The binder covered a surface of a bacterial NADAR domain-containing protein where helices and neighbouring loops presented a mix of hydrophobic and charged side chains. It was a 90-residue minibinder that met this surface mainly with its strands and loops.

Target sequence: MGRAVRGFDDAAWKHAAFDLVVQGNLAKFSQHAAMGEFLLRTGEQVLVEASPYDAIWGIGMAASHADAREPARWRGQNLLGFALMAVRDRLRAG

Starting binder: QLSSEEIAEIIREVLKELGKDPPDPSKIYIRQDKRTPGGYYVRFREPEPDKSFLEKFSPKLEERFEKAGYSRVNVFSSNGRIYIFFWRKQ

A model of the two together, with the target as the first chain:
């Protein structure tokens, strides 16, 4: 764990982390046609990272949890799910 | 419950308050995912939003949507686009 930055704003951190994850996954999904096609086939669906162990990048619960389809009850921020939706947007636009 | 037109206008109003020239309403993409009822996915172009803008935009937008009965407002930027996700309170 690196040194905590005093005064670090959650919003600022989330913006920077979001963009980095989008860039990394864009490279990955662009390099693997089958992965890119799968992502595009999800259309406009909200993508959910069902990870019971990650409350930042996932929703803090398994996909089988009853609340996984109720975002107001999620135990995590789903940043990875949202980042993949941005990757999908980028792949669609070219 | 807000209509797509009302959602776009809230976004445009907050952009104007921060000194930005907001996109035409037809350029604000809004979708509701049927599998997450009451949830909205919004995106629009904002070339090179700076960190100071995002730090002001996110809280203002969150305040407006929360007063209208929505929660978990998430605002992100990437590649000259703004992405907004929020859901109706239970």
């Amino acid at each position: 764990m690196g040194r905590a930055v005093r005064g670090f704003d959650d919003a600022a951190w989330k913006h920077a982390a979001f963009d980095l994850v989008v860039q990394g996954n864009l490279a990955k999904f662009s390099q693997h046609a089958a992965m890119g096609e799968f992502l595009l086939r999800t259309g406009e669906q909200v993508l959910v990272e069902a990870s019971p162990y990650d409350a930042i990048w996932g929703i803090g619960m398994a996909a089988s949890h009853a609340d996984a389809r109720e975002p107001a009850r999620w135990r995590g921020q789903n940043l990875l799910g949202f980042a993949l939706m941005a990757v999908r947007d980028r792949l669609r636009a070219g | 419950q807000l209509s797509s037109e009302e959602i776009a206008e809230i976004i445009r109003e907050v952009l104007k308050e921060l000194g930005k020239d907001p996109p035409d309403p037809s350029k604000i993409y809004i979708r509701q995912d049927k599998r997450t009822p009451g949830g909205y996915y919004v995106r629009f172009r904002e070339p090179e939003p700076d960190k100071s803008f995002l730090e002001k935009f996110s809280p203002k937008l969150e305040e407006r949507f929360e007063k209208a009965g929505y929660s978990r407002v998430n605002v992100f930027s990437s590649n000259g686009r703004i992405y907004i996700f929020f859901w109706r309170k239970q």

All structures and effects on binding described here came from computational prediction, not from laboratory measurement. Edits were always made to the binder, and residues of the target are marked as such.

Trial 1 changed Q to R at position 90, the binder's end, where glutamine had grazed target E70 and A72. The edit likely left complex formation unaffected and was not kept. Arginine formed a salt bridge with target E70 but also approached target R73, so attraction and repulsion may have cancelled.

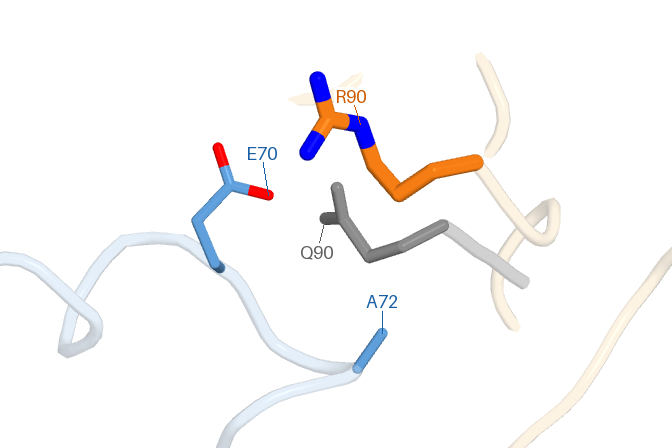
Q to R at position 90 beside target E70 and A72, with the old side chain gray, the new one orange and target residues blue. Throughout, dashed lines are the polar contacts of just the one model drawn; the description keeps to bonds found in a majority of the models.

Trial 2 changed T to L at position 36, a loop residue resting on target P71. Predicted affinity was higher, and this became the running best. Leucine reached target V46 and R69 as well as P71. A nonpolar residue probably suited this largely hydrophobic patch better than threonine with its hydroxyl.

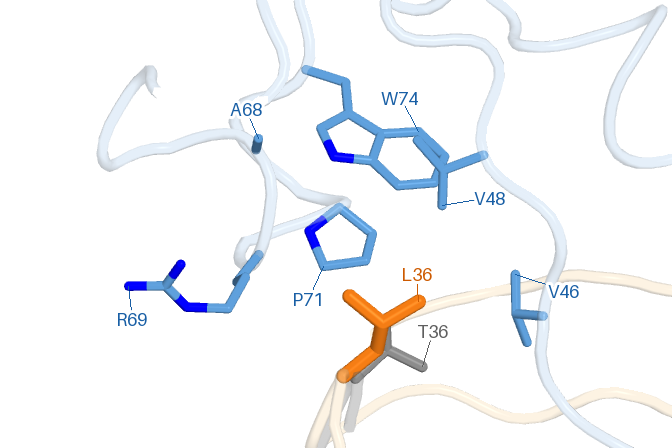
T to L at position 36, with target V46, R69 and P71.

Trial 3 changed D to F at position 33, R to H at 43 and R to I at 72. D33 had hydrogen-bonded to the backbone of target V46, R43 had paired with target D89, and R72 had bonded to the backbone of target P71, W74 and G76. Predicted binding fell sharply. The binder shifted, H43 kept a hydrogen bond to D89, and I72 lost touch. Neither hydrophobic replacement could make the backbone bonds, a plausible cause.

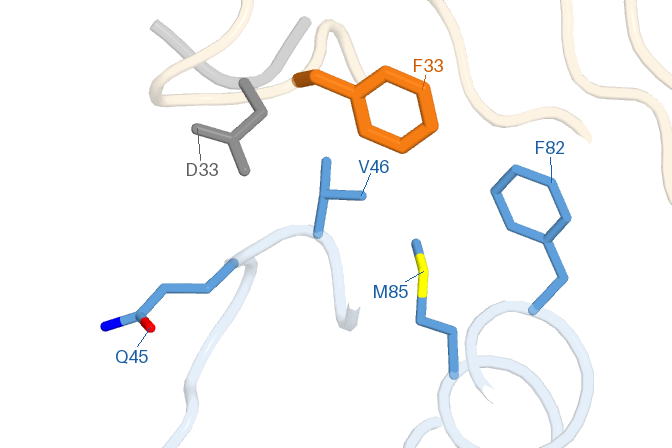
D to F at position 33, with target Q45, V46 and M85.

Trial 4 changed F to M at position 76, a strand residue lying against target F18, L79 and F82. The variant was predicted to bind about as well as the running best and was not kept. Methionine traded F82 for target K14, suggesting that an aromatic ring was dispensable here.

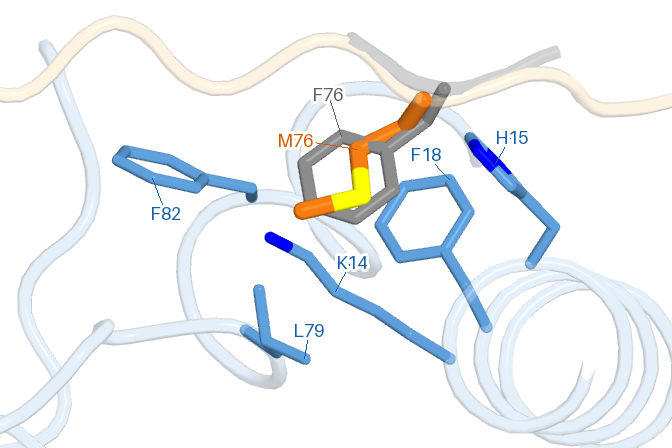
F to M at position 76, with target K14, F18, L79 and F82.

Trial 5 changed S to F at position 71, S to L at 78 and N to G at 79. S71 had grazed target A72, S78 had hydrogen-bonded to target D19, and N79 had leaned on target R90. The model indicated greatly impaired binding. F71 met A72, L78 met target V22, and G79 scarcely reached R90. Losing the serine's bond to D19 may have mattered, though no edit was isolated.

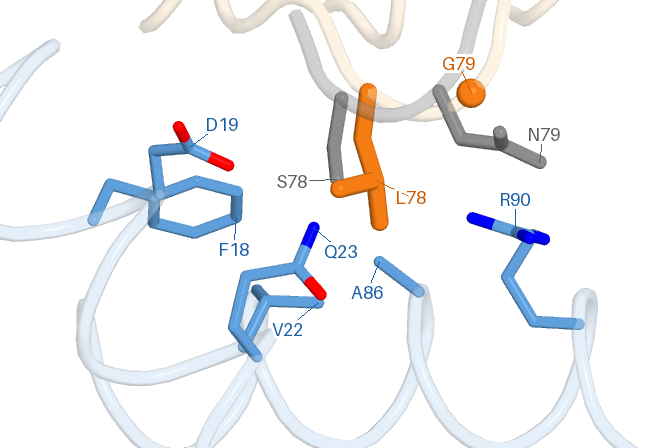
S to L at position 78 and N to G at 79, with target D19, V22 and R90.

Trial 6 changed L to V at position 36, R to Y at 72 and R to W at 88. L36 had covered target V46, R69 and P71, R72 had held the target loop's backbone, and R88 had brushed target A72. These edits likely disfavored complex formation. V36 and Y72 touched only P71, and W88 found no partner. The lost backbone bonds were one possible cause.

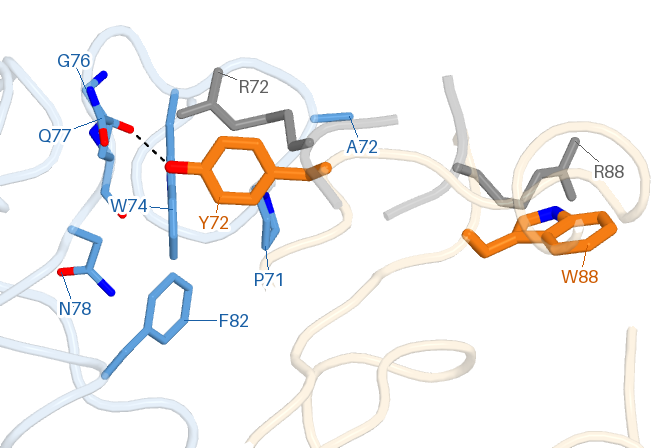
R to Y at position 72 and R to W at 88, with target P71, A72, W74 and G76.

Trial 7 changed L to P at position 36, again replacing the leucine on target V46, R69 and P71. Predicted affinity was about the same, and leucine stayed. Proline made no lasting contact, but the binder's P37 took over target P71 and its R31 paired with target E44, which perhaps compensated.

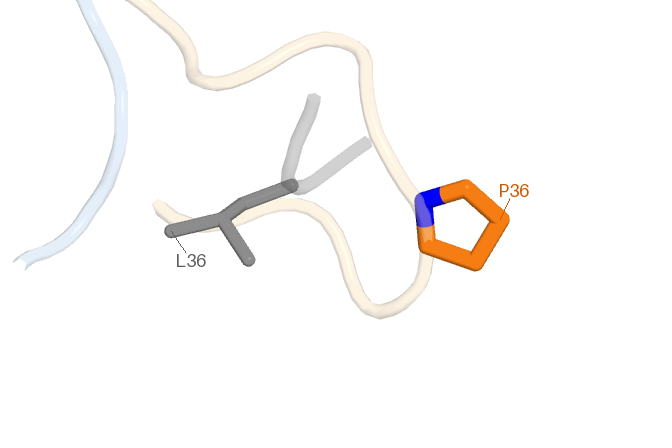
L to P at position 36, with the old binder laid onto the new pose and no target residue near enough to draw.

Trial 8 changed R to Y at position 72, the residue bonded to the target loop's backbone, and F to I at 85, which lay against target F82 and M85. Binding was tentatively predicted to be reduced. I85 kept both partners, while Y72 retained only the backbone bond to target G76. That pointed toward position 72, since tyrosine cannot match arginine's spread of hydrogen-bond donors.

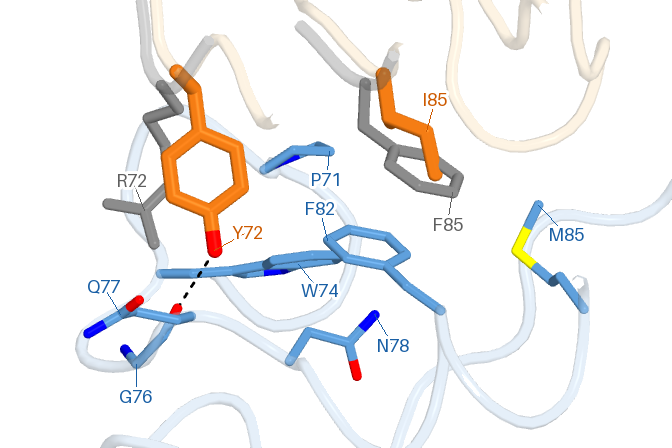
R to Y at position 72 and F to I at 85, with target W74, G76, F82 and M85.

Trial 9 changed D to M at position 33, where aspartate had touched target Q45 and bonded to the backbone of target V46. Against the running best, the variant ranked far lower for predicted binding. Methionine still touched V46 but lost the bond, and the binder's R35 left Q45. The aspartate probably held this loop in place.

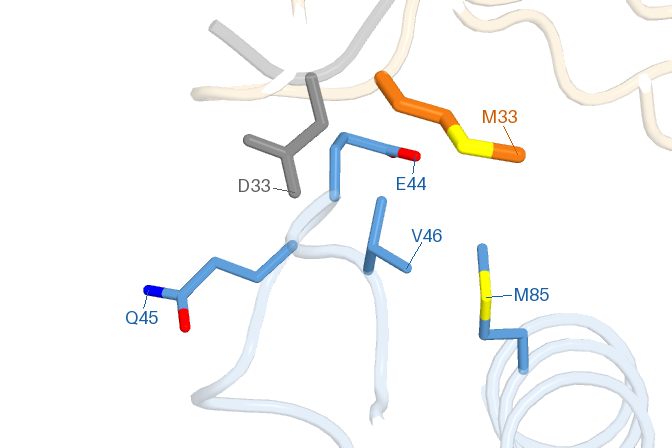
D to M at position 33, with target Q45 and V46.

Trial 10 changed L to F at position 36, F to M at 76 and F to L at 85. The old residues had covered, respectively, target V46, R69 and P71; F18, L79 and F82; and F82 and M85. The model indicated improved binding, and all three edits were carried forward. Each kept its partners, M76 added target K14 and H15, and the binder's Y41 gained target F82 and D89. The hydrophobic side chains may have fitted better as a set, since the edit at 76 alone had made little difference.

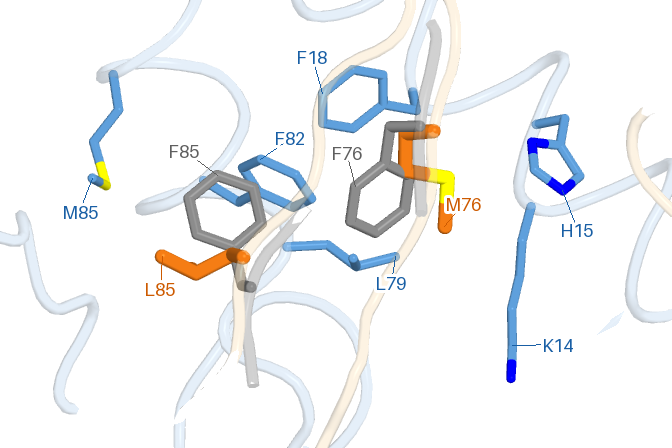
F to M at position 76 and F to L at 85, with target H15, F18, F82 and M85.

Trial 11 changed E to G at position 55, a helix residue without a target partner, and S to D at 78, which had hydrogen-bonded to target D19 and Q23. The pair likely disfavored complex formation. D78 gave up both bonds for a salt bridge with target R90, perhaps repelled by D19. G55 made no contact and could have loosened the helix.

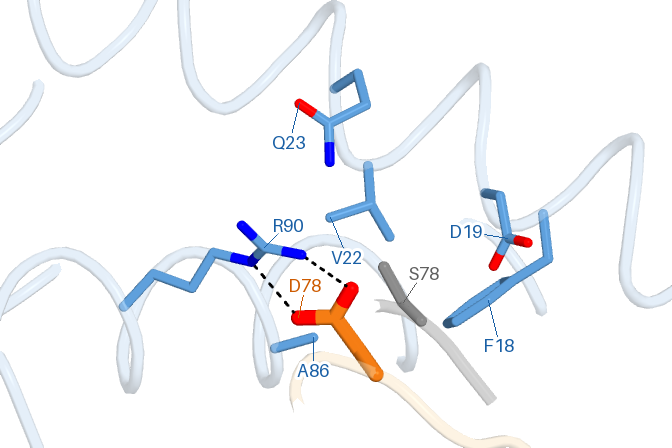
S to D at position 78, with target D19, Q23 and R90.

Trial 12 changed R to Q at position 35 and R to A at 81, which had rested against target Q45 and R90 respectively. Predicted affinity was much lower. Q35 only skimmed the target and A81 lost contact. Any relief from separating like charges at 81 was apparently outweighed by lost packing at one or both sites.

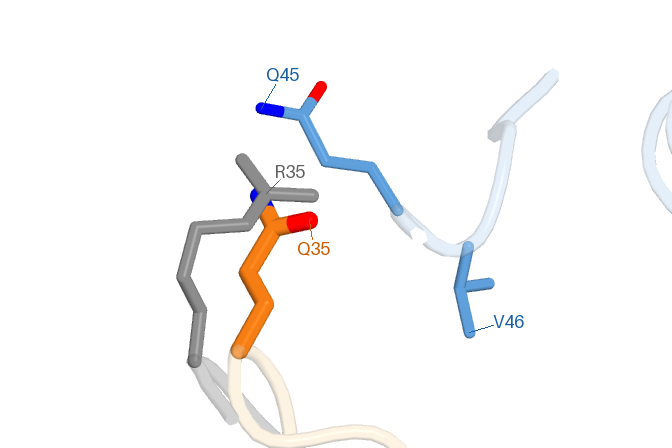
R to Q at position 35, with target Q45 and V46.

Trial 13 changed I to F at position 84, a strand residue that only brushed target F82. Predicted binding dropped steeply. Phenylalanine touched F82 just as lightly, so its contacts did not explain the result. Strand side chains alternate sides, and the ring may have crowded the binder's own core.

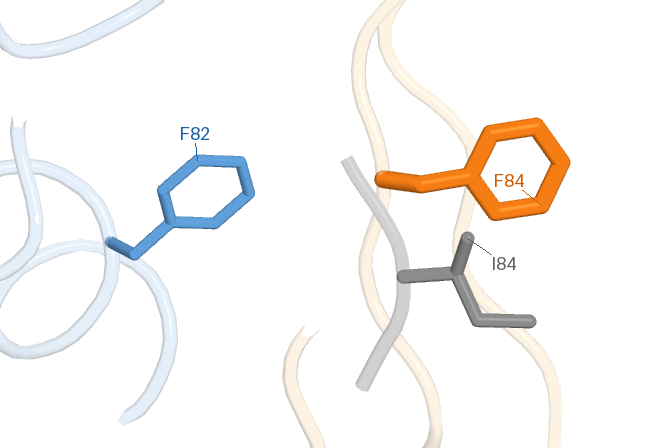
I to F at position 84, with target F82.

Trial 14 changed R to I at position 72, Y to H at 83 and Q to K at 90. R72 had bonded to the target loop, Y83 had lain on target F82 and A86, and Q90 had grazed target E70. The variant ranked far below the running best in predicted binding. H83 kept its partners and K90 paired with E70, but I72 lost contact and the binder shifted. As in trial 3, the missing arginine was a suspect.

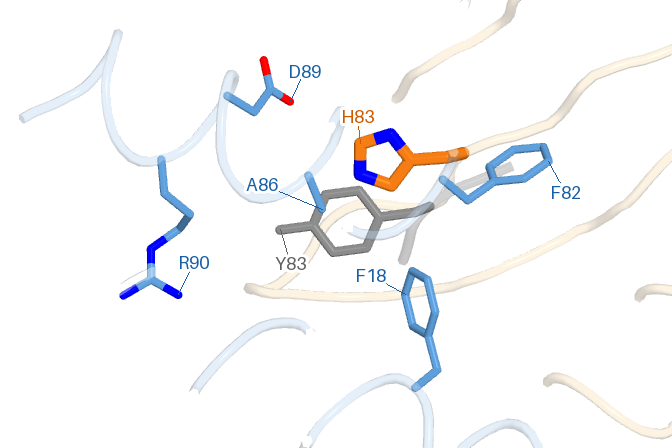
Y to H at position 83, with target F82 and A86.

Trial 15 changed Y to L at position 41, a strand residue that covered target F82 and M85 and hydrogen-bonded to target D89. The model indicated severely impaired binding. Leucine hardly reached the helix, and new bonds to D89 from the binder's R81 and Y83 did not compensate. Tyrosine's reach and hydroxyl probably both counted.

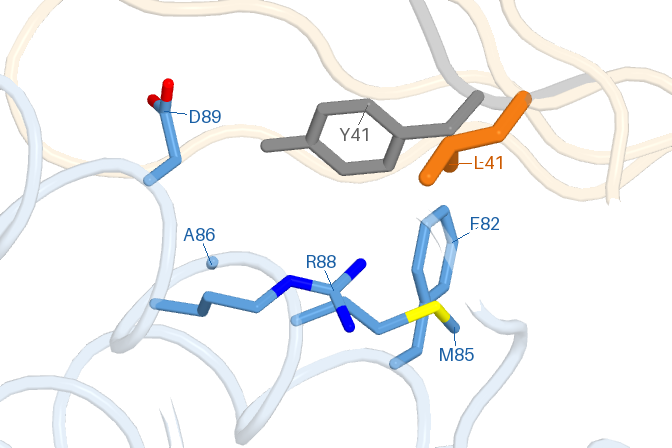
Y to L at position 41, with target F82, M85 and D89.

Trial 16 changed K to E at position 51, E to L at 55 and S to Y at 78. K51 had touched target A12, E55 had lacked a partner, and S78 had bonded to target D19 and Q23. Together these likely disfavored complex formation strongly. E51 lost contact, while L55 spread over target F8, A11, A12 and H15. Y78 touched more surface but lost the hydrogen bonds, which may have mattered more.

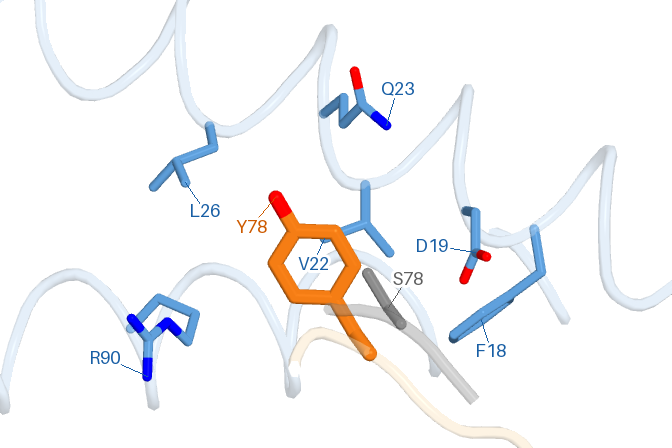
S to Y at position 78, with target D19, V22, Q23 and R90.

Trial 17 changed N to G at position 79, which skimmed target D19, Q23 and R90, and W to F at 87, which lay against target V46, P71 and W74. Predicted affinity was higher, and both edits joined the running best. Their contacts stayed the same and so explained little, although the binder's R72 now rested on P71. Glycine may have eased the turn, or the smaller ring may have fitted better.

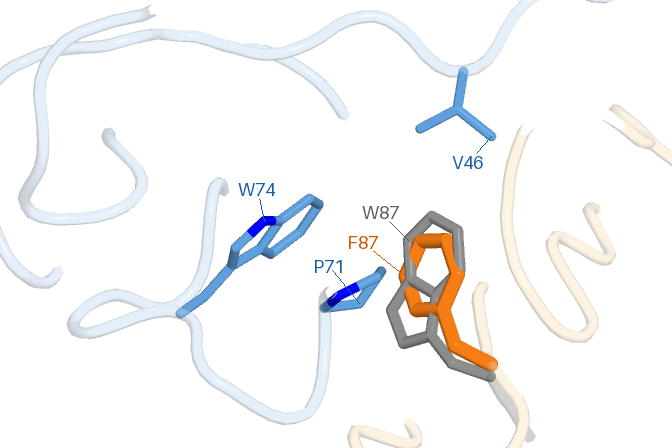
W to F at position 87, with target V46, P71 and W74.

Trial 18 changed R to K at position 31, S to V at 71 and M to A at 76. R31 had paired with target E44, S71 had grazed target A72, and M76 had spanned target K14, H15, F18, L79 and F82. Predicted binding was roughly unchanged, and the edits were not kept. K31 lost the salt bridge, V71 settled on A72, and A76 kept only F18 and F82. A new bond from the binder's N74 to K14 may have offset these losses.

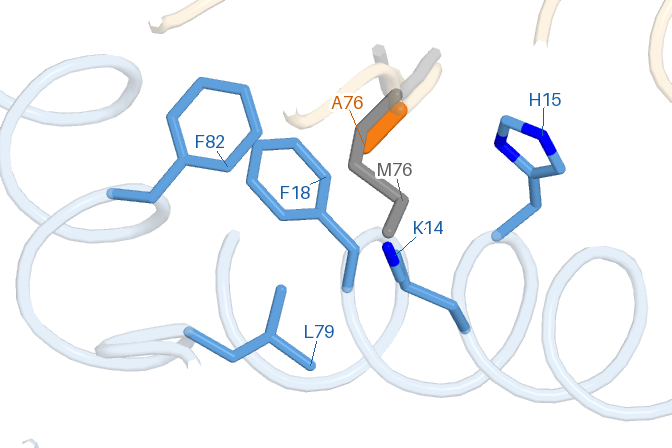
M to A at position 76, with target K14, H15, F18, L79 and F82.

The best design overall came from trial 17 and carried F36, M76, G79, L85 and F87. It was predicted to bind far better than the starting binder, with a confidently modelled interface.

Final binder: QLSSEEIAEIIREVLKELGKDPPDPSKIYIRQDKRFPGGYYVRFREPEPDKSFLEKFSPKLEERFEKAGYSRVNVMSSGGRIYILFFRKQ

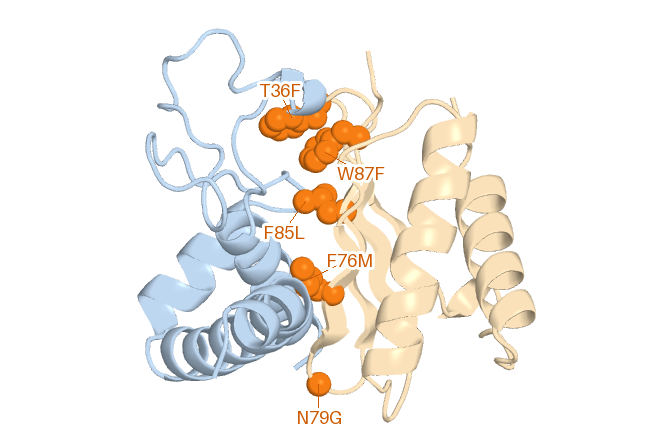
The final complex, with the target pale blue, the binder pale orange and side chains that differ from the start as orange spheres.

For this target, the predictions favored hydrophobic contact framed by well-placed hydrogen bonds. Binder F36 and F87 covered the loop patch around target V46, P71 and W74, while M76, Y83 and L85 surrounded target F82. Positions 36, 76 and 85 accepted more than one nonpolar side chain.

The clearest preferences, from single edits, were for aspartate at 33 to bond with the target V46 backbone, tyrosine at 41 to reach target D89, and isoleucine over a bulky ring at 84. Combined edits also pointed to arginine at 72 for the target loop's backbone, a small serine at 78 for target D19 and Q23, and keeping the arginines at 35 and 81. The predictions argued against trading these polar contacts for hydrophobic bulk, and against expecting a gain from an extra salt bridge at the binder's end.